Q: What chemical problem does this site on Prp, the ribosomal processing cysteine protease from Tissierellia, pose for a binder?

A: Its largely helical surface mixes hydrophobic side chains with charged and polar ones. A binder must cover the former without leaving the latter buried and unpartnered. All structures and binding effects here are computed predictions, not experimental findings.

Q: The target sequence is: MIKIVAFRNKEHIGFEIKGHADYDDHGYDIVCAAVSILSHTIYRSLVVNLDLEDELDVEIKDGFMTLSLARRGKDVDLLFDTFIEGIRSLEEGYGDFIKLTLEEE

The starting minibinder, with 66 residues, is: HRFDFEMDILKEEEVRELLKEIVKAFIEAFEKKYGDDSSDEVFKSFFKNLEEAFKEFMNRGFKFFF

Computed backbone of the complex, before any changes:
Amino acid sequence: MIKIVAFRNKEHIGFEIKGHADYDDHGYDIVCAAVSILSHTIYRSLVVNLDLEDELDVEIKDGFMTLSLARRGKDVDLLFDTFIEGIRSLEEGYGDFIKLTLEEE
Amino acid sequence: HRFDFEMDILKEEEVRELLKEIVKAFIEAFEKKYGDDSSDEVFKSFFKNLEEAFKEFMNRGFKFFF
């Protein structure tokens, strides 16, 4: 199961992704692929288009990713909302393999 | 990796369908956040970045983090 925590408060916004989907021997990759592609798209948008690489707190390793910013704003919030809505869409189709938790302060 | 080859050959169409769900999620979030106030640069660049991320995973043999 992939477990995802999306968090935001007045100053910070981010997400943490842990685990592996065990969809089946042939299909678990499509769930893993979708999460990997979505999270990397958000990362690239923050780095390439918003030029925020030096402000990101990012850690990536096997079965684990965190990404956060000590910055809020219209475009930043859009990208993280996109991540959340993308994960919710996947959870609707693959809810036995993905769990989203929202942590707002 | 044997599973990586299987993913490249057999799963491309299924991954494309999941990418369509990601596109829908972006459009819905964009409309809620921006309404009539368009940010063409963020909108256009998101799709470019999605395409590049997809190409990277397909070309590198699916080294998934998850």

How are mutants compared?

A: Each is built on the baseline, the best design so far, and judged against it. Changed residues are always the binder's, and the partners they touch are the target's.

Q: Ala53 to His comes with Phe64 to Met. Ala53 grazes Ile37, His40 and Thr41, and the binder's Phe64 rests on Cys32. Would this mutant bind weaker than the baseline, or stronger?

A: Weaker, the model predicts, so the starting design stays. No reliable pose emerges. Histidine may crowd the target helix, but either change could be responsible.

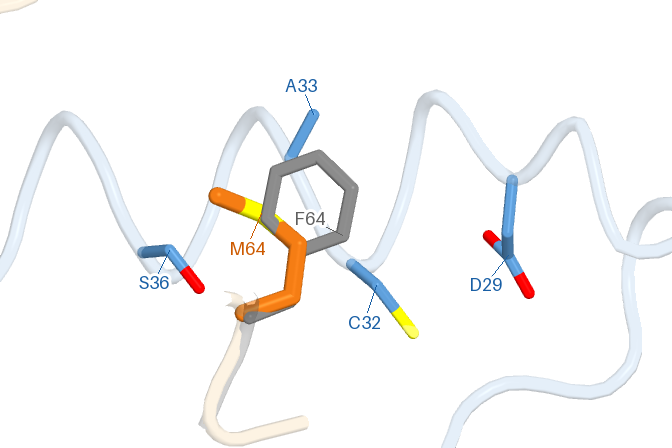
Phe64 to Met near target Cys32, Ala33 and Ser36, with the old side chain gray, the new one orange and target residues blue. Throughout, dashed lines are the polar contacts of just the one model drawn; the text follows the consensus of the predictions, so the two can differ.

Q: Rate Glu6 to Ser, Glu21 to Ala and Tyr34 to Phe: helps, hurts, or neutral? Glu6 has no steady partner, Glu21 hydrogen-bonds to Ser89, and Tyr34 touches Lys74 and Leu78 while hydrogen-bonding to Asp75.

A: The set hurts predicted binding and is dropped. Its placement is uncertain, though removing hydrogen-bonding groups may contribute.

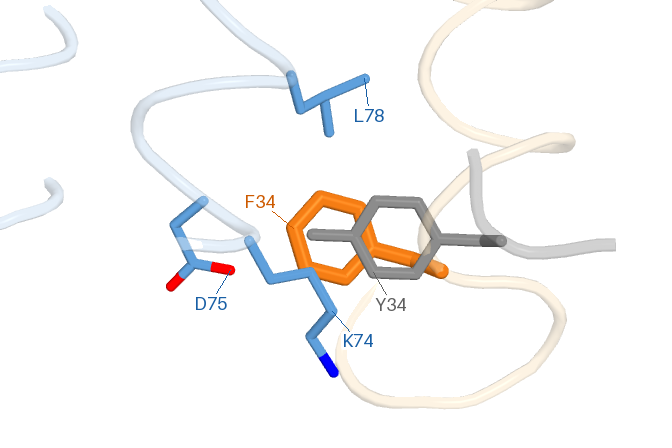
Tyr34 to Phe, with target Lys74, Asp75 and Leu78.

Q: Take Ile22 to Ala, Ala25 to Arg and Phe65 to Ile. Ile22 meets Leu38, Ala25 meets Glu85, and Phe65 brushes Ser36, Asp62 and Gly63. Is this mutant predicted to bind more strongly?

A: Yes, and it becomes the baseline. Arg25 forms salt bridges with Glu85 and Glu92, Ala22 touches Leu38 and Gly86, and Ile65 stays peripheral. Arginine plausibly suits the acidic patch, while alanine may let the first helix sit closer.

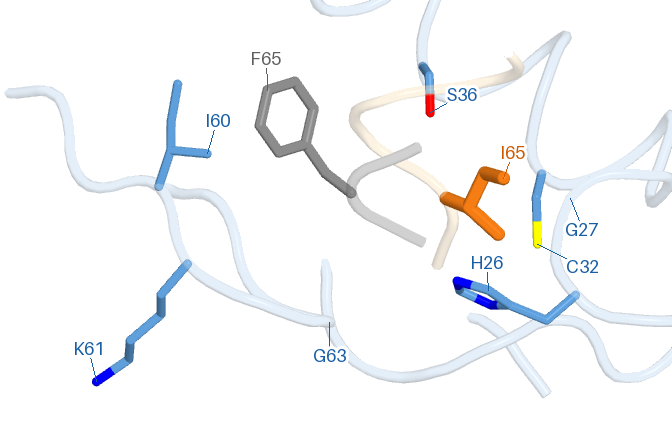
Phe65 to Ile, with target Cys32, Ser36, Ile60 and Gly63.

Q: Leu18 lies against Ile30, Ala34, Leu90 and Tyr94, and the binder's Ser45 against Asn49. How would Leu18 to Ile with Ser45 to Ala change the interaction?

A: It is predicted to strengthen it, and both carry forward. Ile18 keeps its partners except Ala34, and Ala45 still meets Asn49. Contacts explain little here, though alanine generally favors a helix more than serine does.

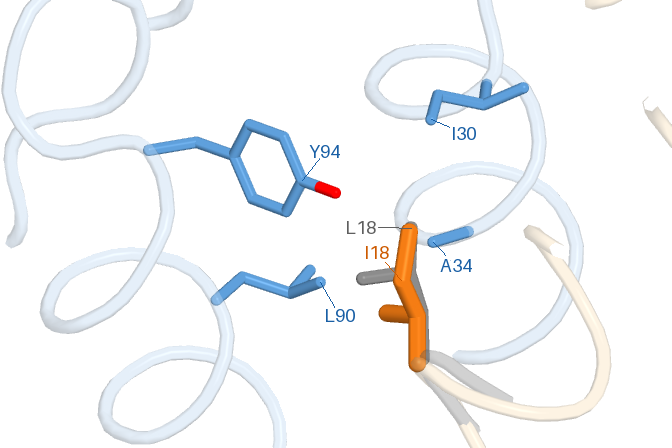
Leu18 to Ile, with target Ile30, Ala34, Leu90 and Tyr94.

Q: Say what Leu19 to Ser with Tyr34 to Asn does to the interaction. Leu19 covers Ala34 and Ile37; Tyr34 now leans on Leu78 and hydrogen-bonds to Asp81.

A: It loosens the modelled interaction greatly, so the baseline stands. No dependable pose remains. Small polar side chains probably leave hydrophobic surface uncovered.

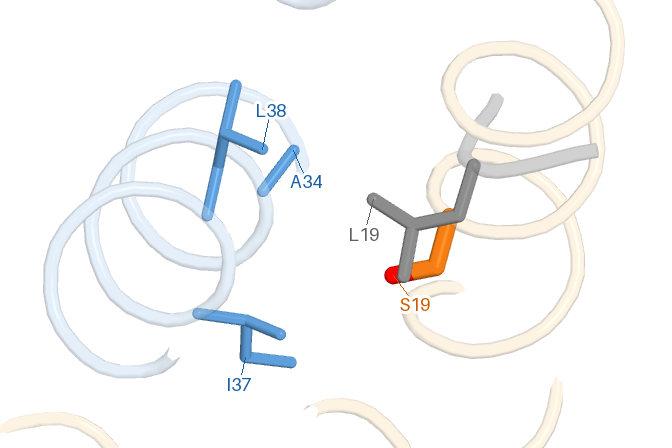
Leu19 to Ser, with target Ala34, Ile37 and Leu38.

Q: Ala29 touches Glu85, and the binder's Leu50 touches Thr41. Phe66 nestles among residues including Ile17, Cys32, Val35 and Met65. Do Ala29 to Ser, Leu50 to Glu and Phe66 to Leu make the binder stickier?

A: No, far less sticky by prediction, and all are discarded. The model cannot place this mutant with confidence. Burying a charge at 50 or underfilling the pocket around 66 could each be costly.

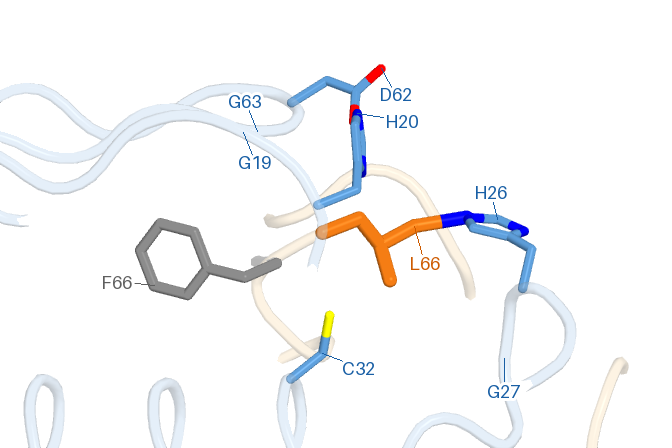
Phe66 to Leu, with target His20, Cys32, Asp62 and Gly63.

Q: Phe54 only skims Ile37, Glu56 skims His40 and Arg44, and Phe66 occupies its pocket. With Phe54 to His, Glu56 to Lys and Phe66 to Met, would binding be weaker or stronger?

A: Much weaker, most likely, leaving the baseline in place. The predicted pose is unreliable. Lysine could repel Arg44, and methionine lacks the flat ring that may suit the pocket.

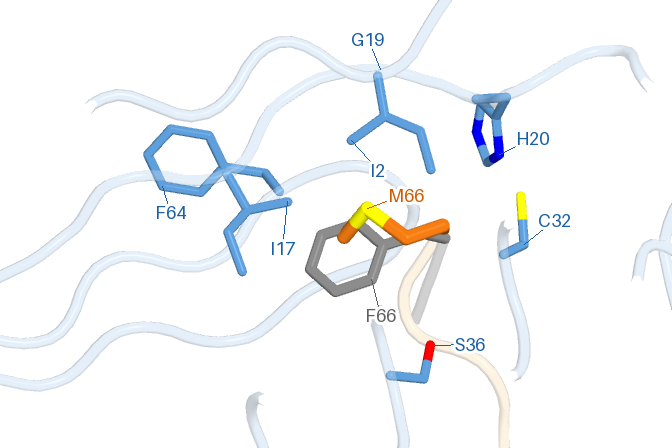
Phe66 to Met, with target Ile2, Ile17, Cys32 and Ser36.

Q: Rate Glu52 to Arg with Phe64 to Leu. Glu52 forms a salt bridge with Arg44, and the binder's Phe64 now sits on Ala33 and Ser36.

A: The pair hurts predicted binding badly and is set aside. No clear arrangement emerges. Replacing a salt bridge with facing positive charges is a plausible cause, although leucine's share is unknown.

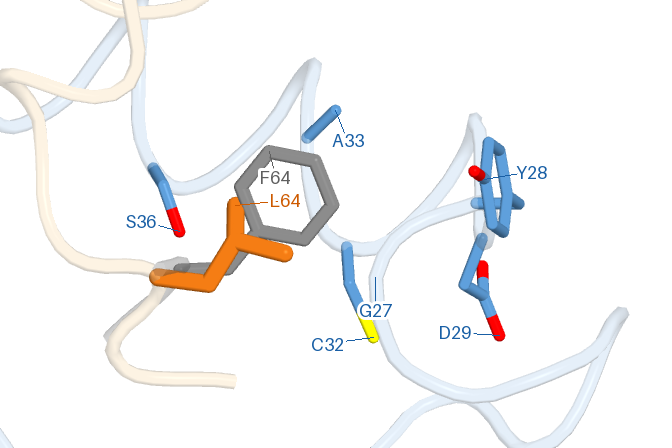
Phe64 to Leu, with target Cys32, Ala33 and Ser36.

Q: Ser39 has no lasting partner, while Val42 contacts Asp75, Leu78 and Leu79. Is the mutant with Ser39 to Gln and Val42 to Leu predicted to bind more strongly?

A: Yes, it appears to, and it becomes the baseline. Gln39 hydrogen-bonds to the backbone of Lys74 and touches Leu78. Leu42 keeps valine's partners and adds the target's Leu50. Both longer side chains seem to reach surface the shorter ones miss.

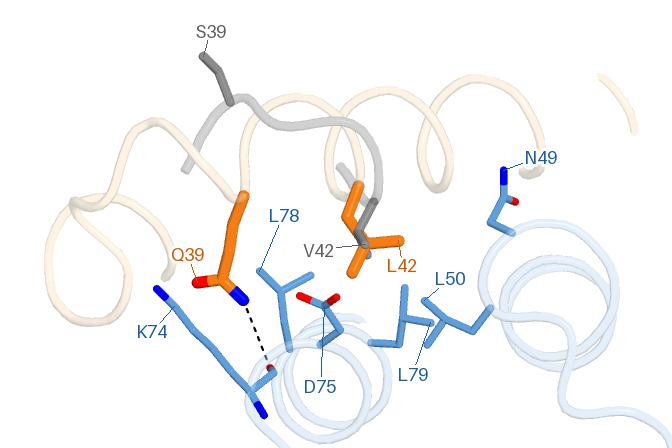
Val42 to Leu and Ser39 to Gln, with target Leu50, Lys74, Leu78 and Leu79.

Q: Asp36 now pairs with Lys74, and Phe66 reaches Ile2, Ile17 and Val35. How would Asp36 to Gly with Phe66 to Tyr change the interaction?

A: It would weaken it, by prediction, so neither stays. Gly36 loses the salt bridge, and Tyr66 leaves those hydrophobic partners, touching His20, Asp62 and Gly63. Its hydroxyl may be unwelcome in the pocket.

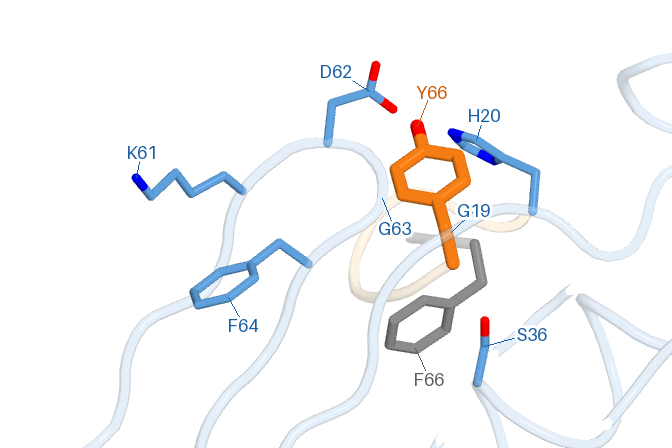
Phe66 to Tyr, with target His20, Ser36, Asp62 and Gly63.

Q: Say what Glu14 to Asp, Ile18 to Tyr and Asp36 to Tyr do. Glu14 touches Ile30; Ile18 touches Ile30, Leu90 and Tyr94; Asp36 pairs with Lys74.

A: They loosen the predicted interaction sharply and are dropped. Asp14 and Tyr36 have no steady partners, and Tyr18 retains only Ile30. Tyrosine may be too bulky for the recess at 18.

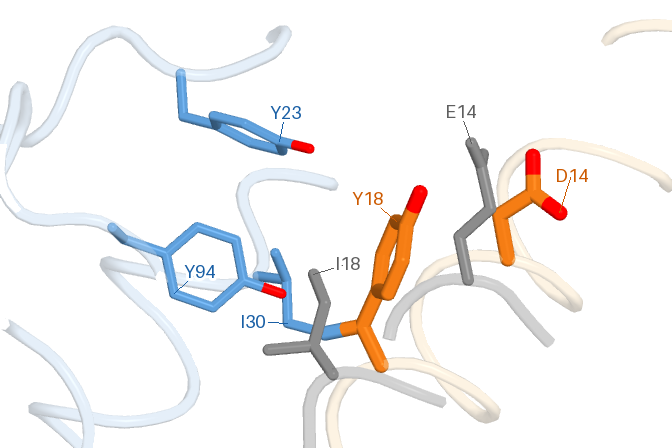
Ile18 to Tyr and Glu14 to Asp, with target Tyr23, Ile30 and Tyr94, the old binder laid onto the new pose.

Q: Ile18 sits in that recess, and Tyr34 contacts Leu78 and Asp81. Do Ile18 to Met and Tyr34 to Glu make the binder stickier?

A: No, about equally sticky in the model, so the baseline holds. Met18 keeps isoleucine's partners and adds Val31 and Ala34, while Glu34 loses steady contact. A gain may offset a loss, or Tyr34 may matter little.

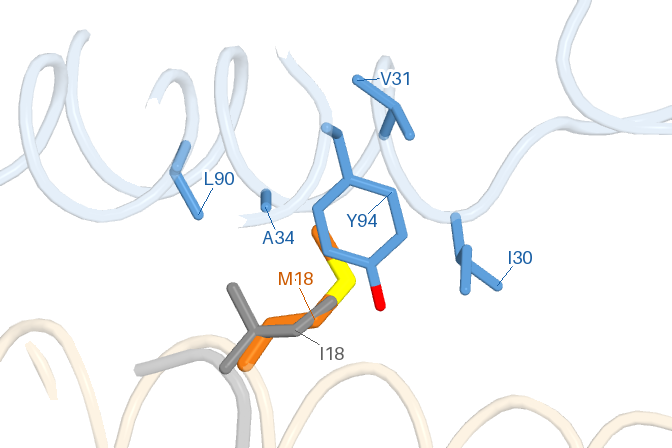
Ile18 to Met, with target Ile30, Val31, Ala34, Leu90 and Tyr94.

Q: Consider Ile18 to Leu with Ala45 to Tyr. Ile18 meets Ile30, Leu90 and Tyr94, and Ala45 hardly reaches Asn49. Weaker or stronger?

A: Weaker, the prediction suggests, and neither is kept. Leu18 has the same partners, and Tyr45 presses on the target's Ser45 and Asn49. Elsewhere, the binder's Arg25 loses its salt bridge with Glu85, so the bulky ring may shift the binder.

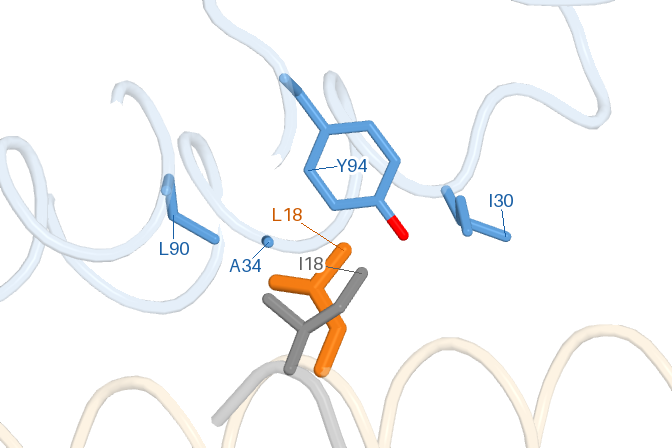
Ile18 to Leu, with target Ile30, Ala34, Leu90 and Tyr94.

Q: Rate Lys11 to Glu, Val15 to Leu and Phe64 to Ile. Lys11 pairs with Asp24 and touches Tyr28 and Ile30. Val15 touches Ile30, and the binder's Phe64 spans Gly27, Asp29, Cys32 and Ala33.

A: The set helps predicted binding and gives a new baseline. Leu15 reaches Ala33, Ala34 and Ile37, and the binder's Phe62 gains Ser36 and Ile37. This hydrophobic coverage may outweigh Glu11 sitting near the like-charged Asp24 and Ile64 keeping only Cys32.

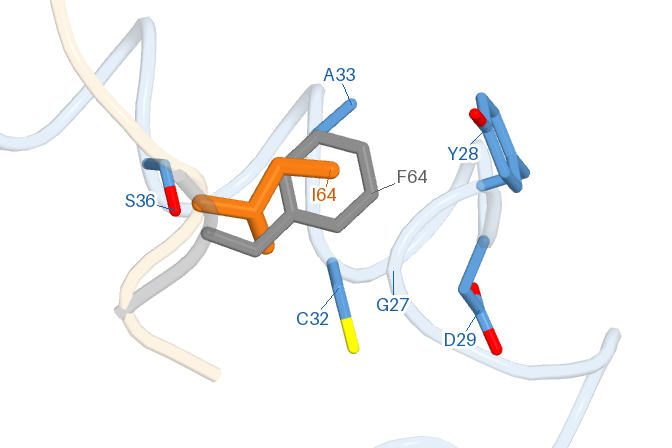
Phe64 to Ile, with target Gly27, Asp29, Cys32 and Ala33.

Q: Phe46 covers Thr41, Ile42, Leu79 and Thr82. The binder's Asn49 touches Arg44 and hydrogen-bonds to the target's Ser45 and Asn49. Is Phe46 to Leu with Asn49 to Glu predicted to bind more strongly?

A: No, it appears to bind far more weakly and is discarded. Leu46 loses Thr41 and Ile42. Glu49 gains a salt bridge with Arg44, which apparently cannot repay the lost packing and hydrogen bonds.

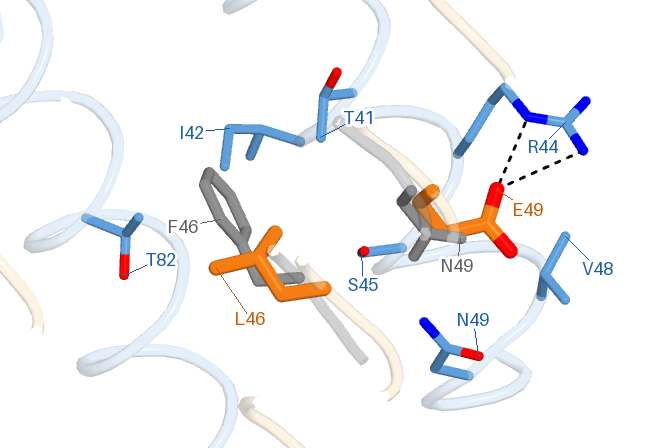
Phe46 to Leu and Asn49 to Glu, with target Thr41, Ile42, Arg44 and Ser45.

Q: Tyr34 touches Leu78, Phe62 lies on Ser36, Ile37 and His40, and Phe66 fills its pocket. How would Tyr34 to Ile, Phe62 to Tyr and Phe66 to Asn change the interaction?

A: They would weaken it greatly in the model, so the baseline stays. Ile34 loses contact, Tyr62 moves to Ala33, and Asn66 makes only a backbone hydrogen bond to His20. Emptying the hydrophobic pocket is a likely contributor.

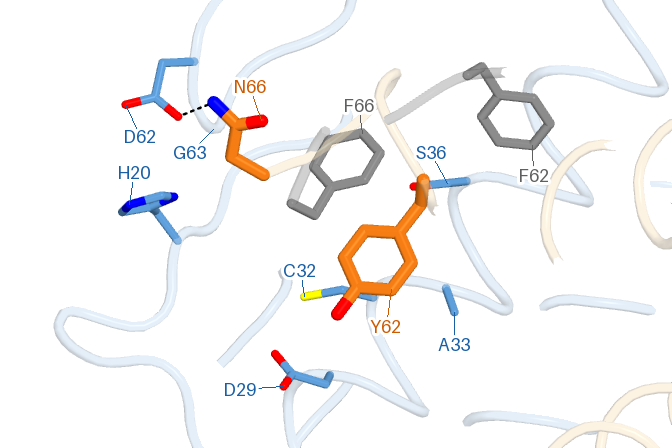
Phe66 to Asn and Phe62 to Tyr, with target His20, Cys32, Ala33 and Ser36.

Q: Say what Leu50 to Asn with Phe62 to Tyr does. The binder's Leu50 rests on Thr41, and Phe62 on Ser36, Ile37 and His40.

A: It loosens the predicted interaction severely, and both are dropped. No trustworthy pose results. Each change adds a polar group where a nonpolar side chain meets the target helix, which may make burial costly.

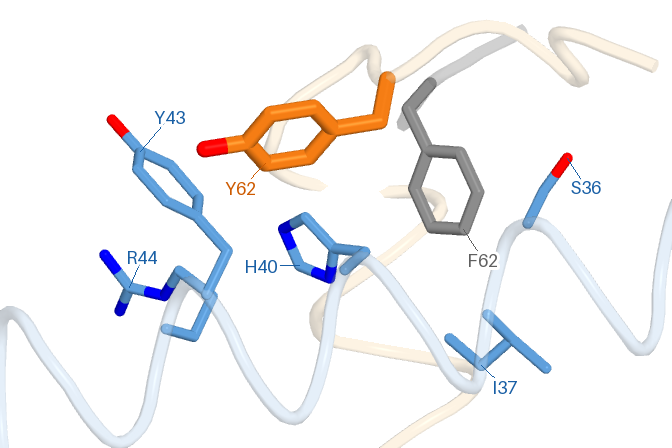
Phe62 to Tyr, with target Ser36, Ile37, His40 and Arg44.

Q: Phe26 contacts Thr82, Glu85 and Gly86, and Ala29 contacts Glu85. Do Phe26 to Met and Ala29 to Phe make the binder stickier?

A: Yes, stickier by prediction, and both are kept. Met26 retains Thr82 and Gly86, Phe29 spreads across Asp81 and Glu85, and the binder's Phe43 gains Thr82. Flexible methionine may make room for the new ring a helical turn away.

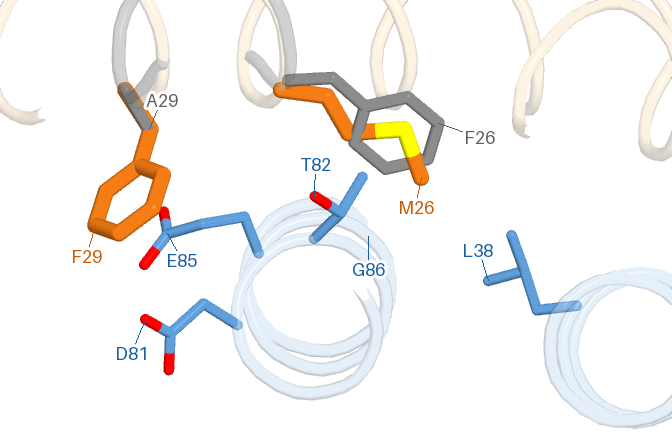
Phe26 to Met and Ala29 to Phe, with target Asp81, Thr82, Glu85 and Gly86.

Q: Which design is best overall?

A: That last mutant, which has a confidently modelled interface and is predicted to bind far better than the start.

Its sequence is: HRFDFEMDILEEEELREILKEAVKRMIEFFEKKYGDDSQDELFKAFFKNLEEAFKEFMNRGFKIIF

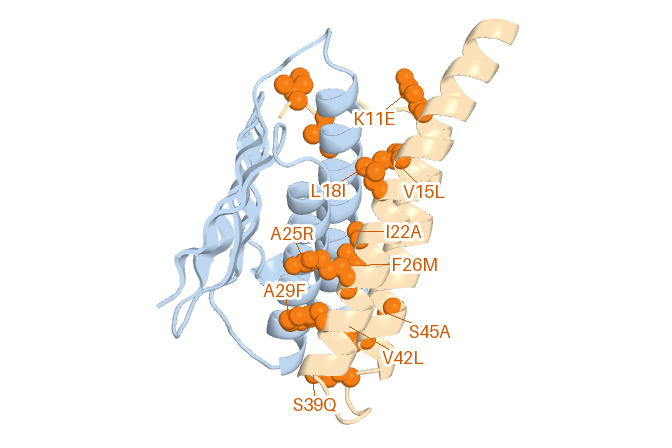
The final complex, with the target pale blue, the binder pale orange and side chains that differ from the start as orange spheres.

Q: What does this target want from a binder?

A: Changes always come in groups, so lessons about single positions are inferences. The predictions favor a broad hydrophobic face. On the binder's first helix, Leu15, Ile18 and Leu19 cover the target's Ile30, Ala34, Ile37 and Leu90, and methionine also seems acceptable at 18. A small Ala22, flexible Met26 and aromatic Phe29 follow the target helix bearing Thr82 and Gly86. On the second helix, Leu42, Phe46 and Leu50 cover the target's Leu78, Leu79, Ile42 and Thr41. At the tail, Phe66 fills the pocket by Ile17 and Val35, and every mutant replacing it fares worse.

Around that face, the predictions favor matched polar groups: the binder's Arg25 by Glu85 and Glu92, Gln39 by the Lys74 backbone, and Asn49 by the target's Ser45 and Asn49. They disfavor mutants with polar replacements at binder positions 19, 50, 62 or 66, tyrosine at 18 or 45, a smaller side chain at 46, or positive charge facing the target's Arg44.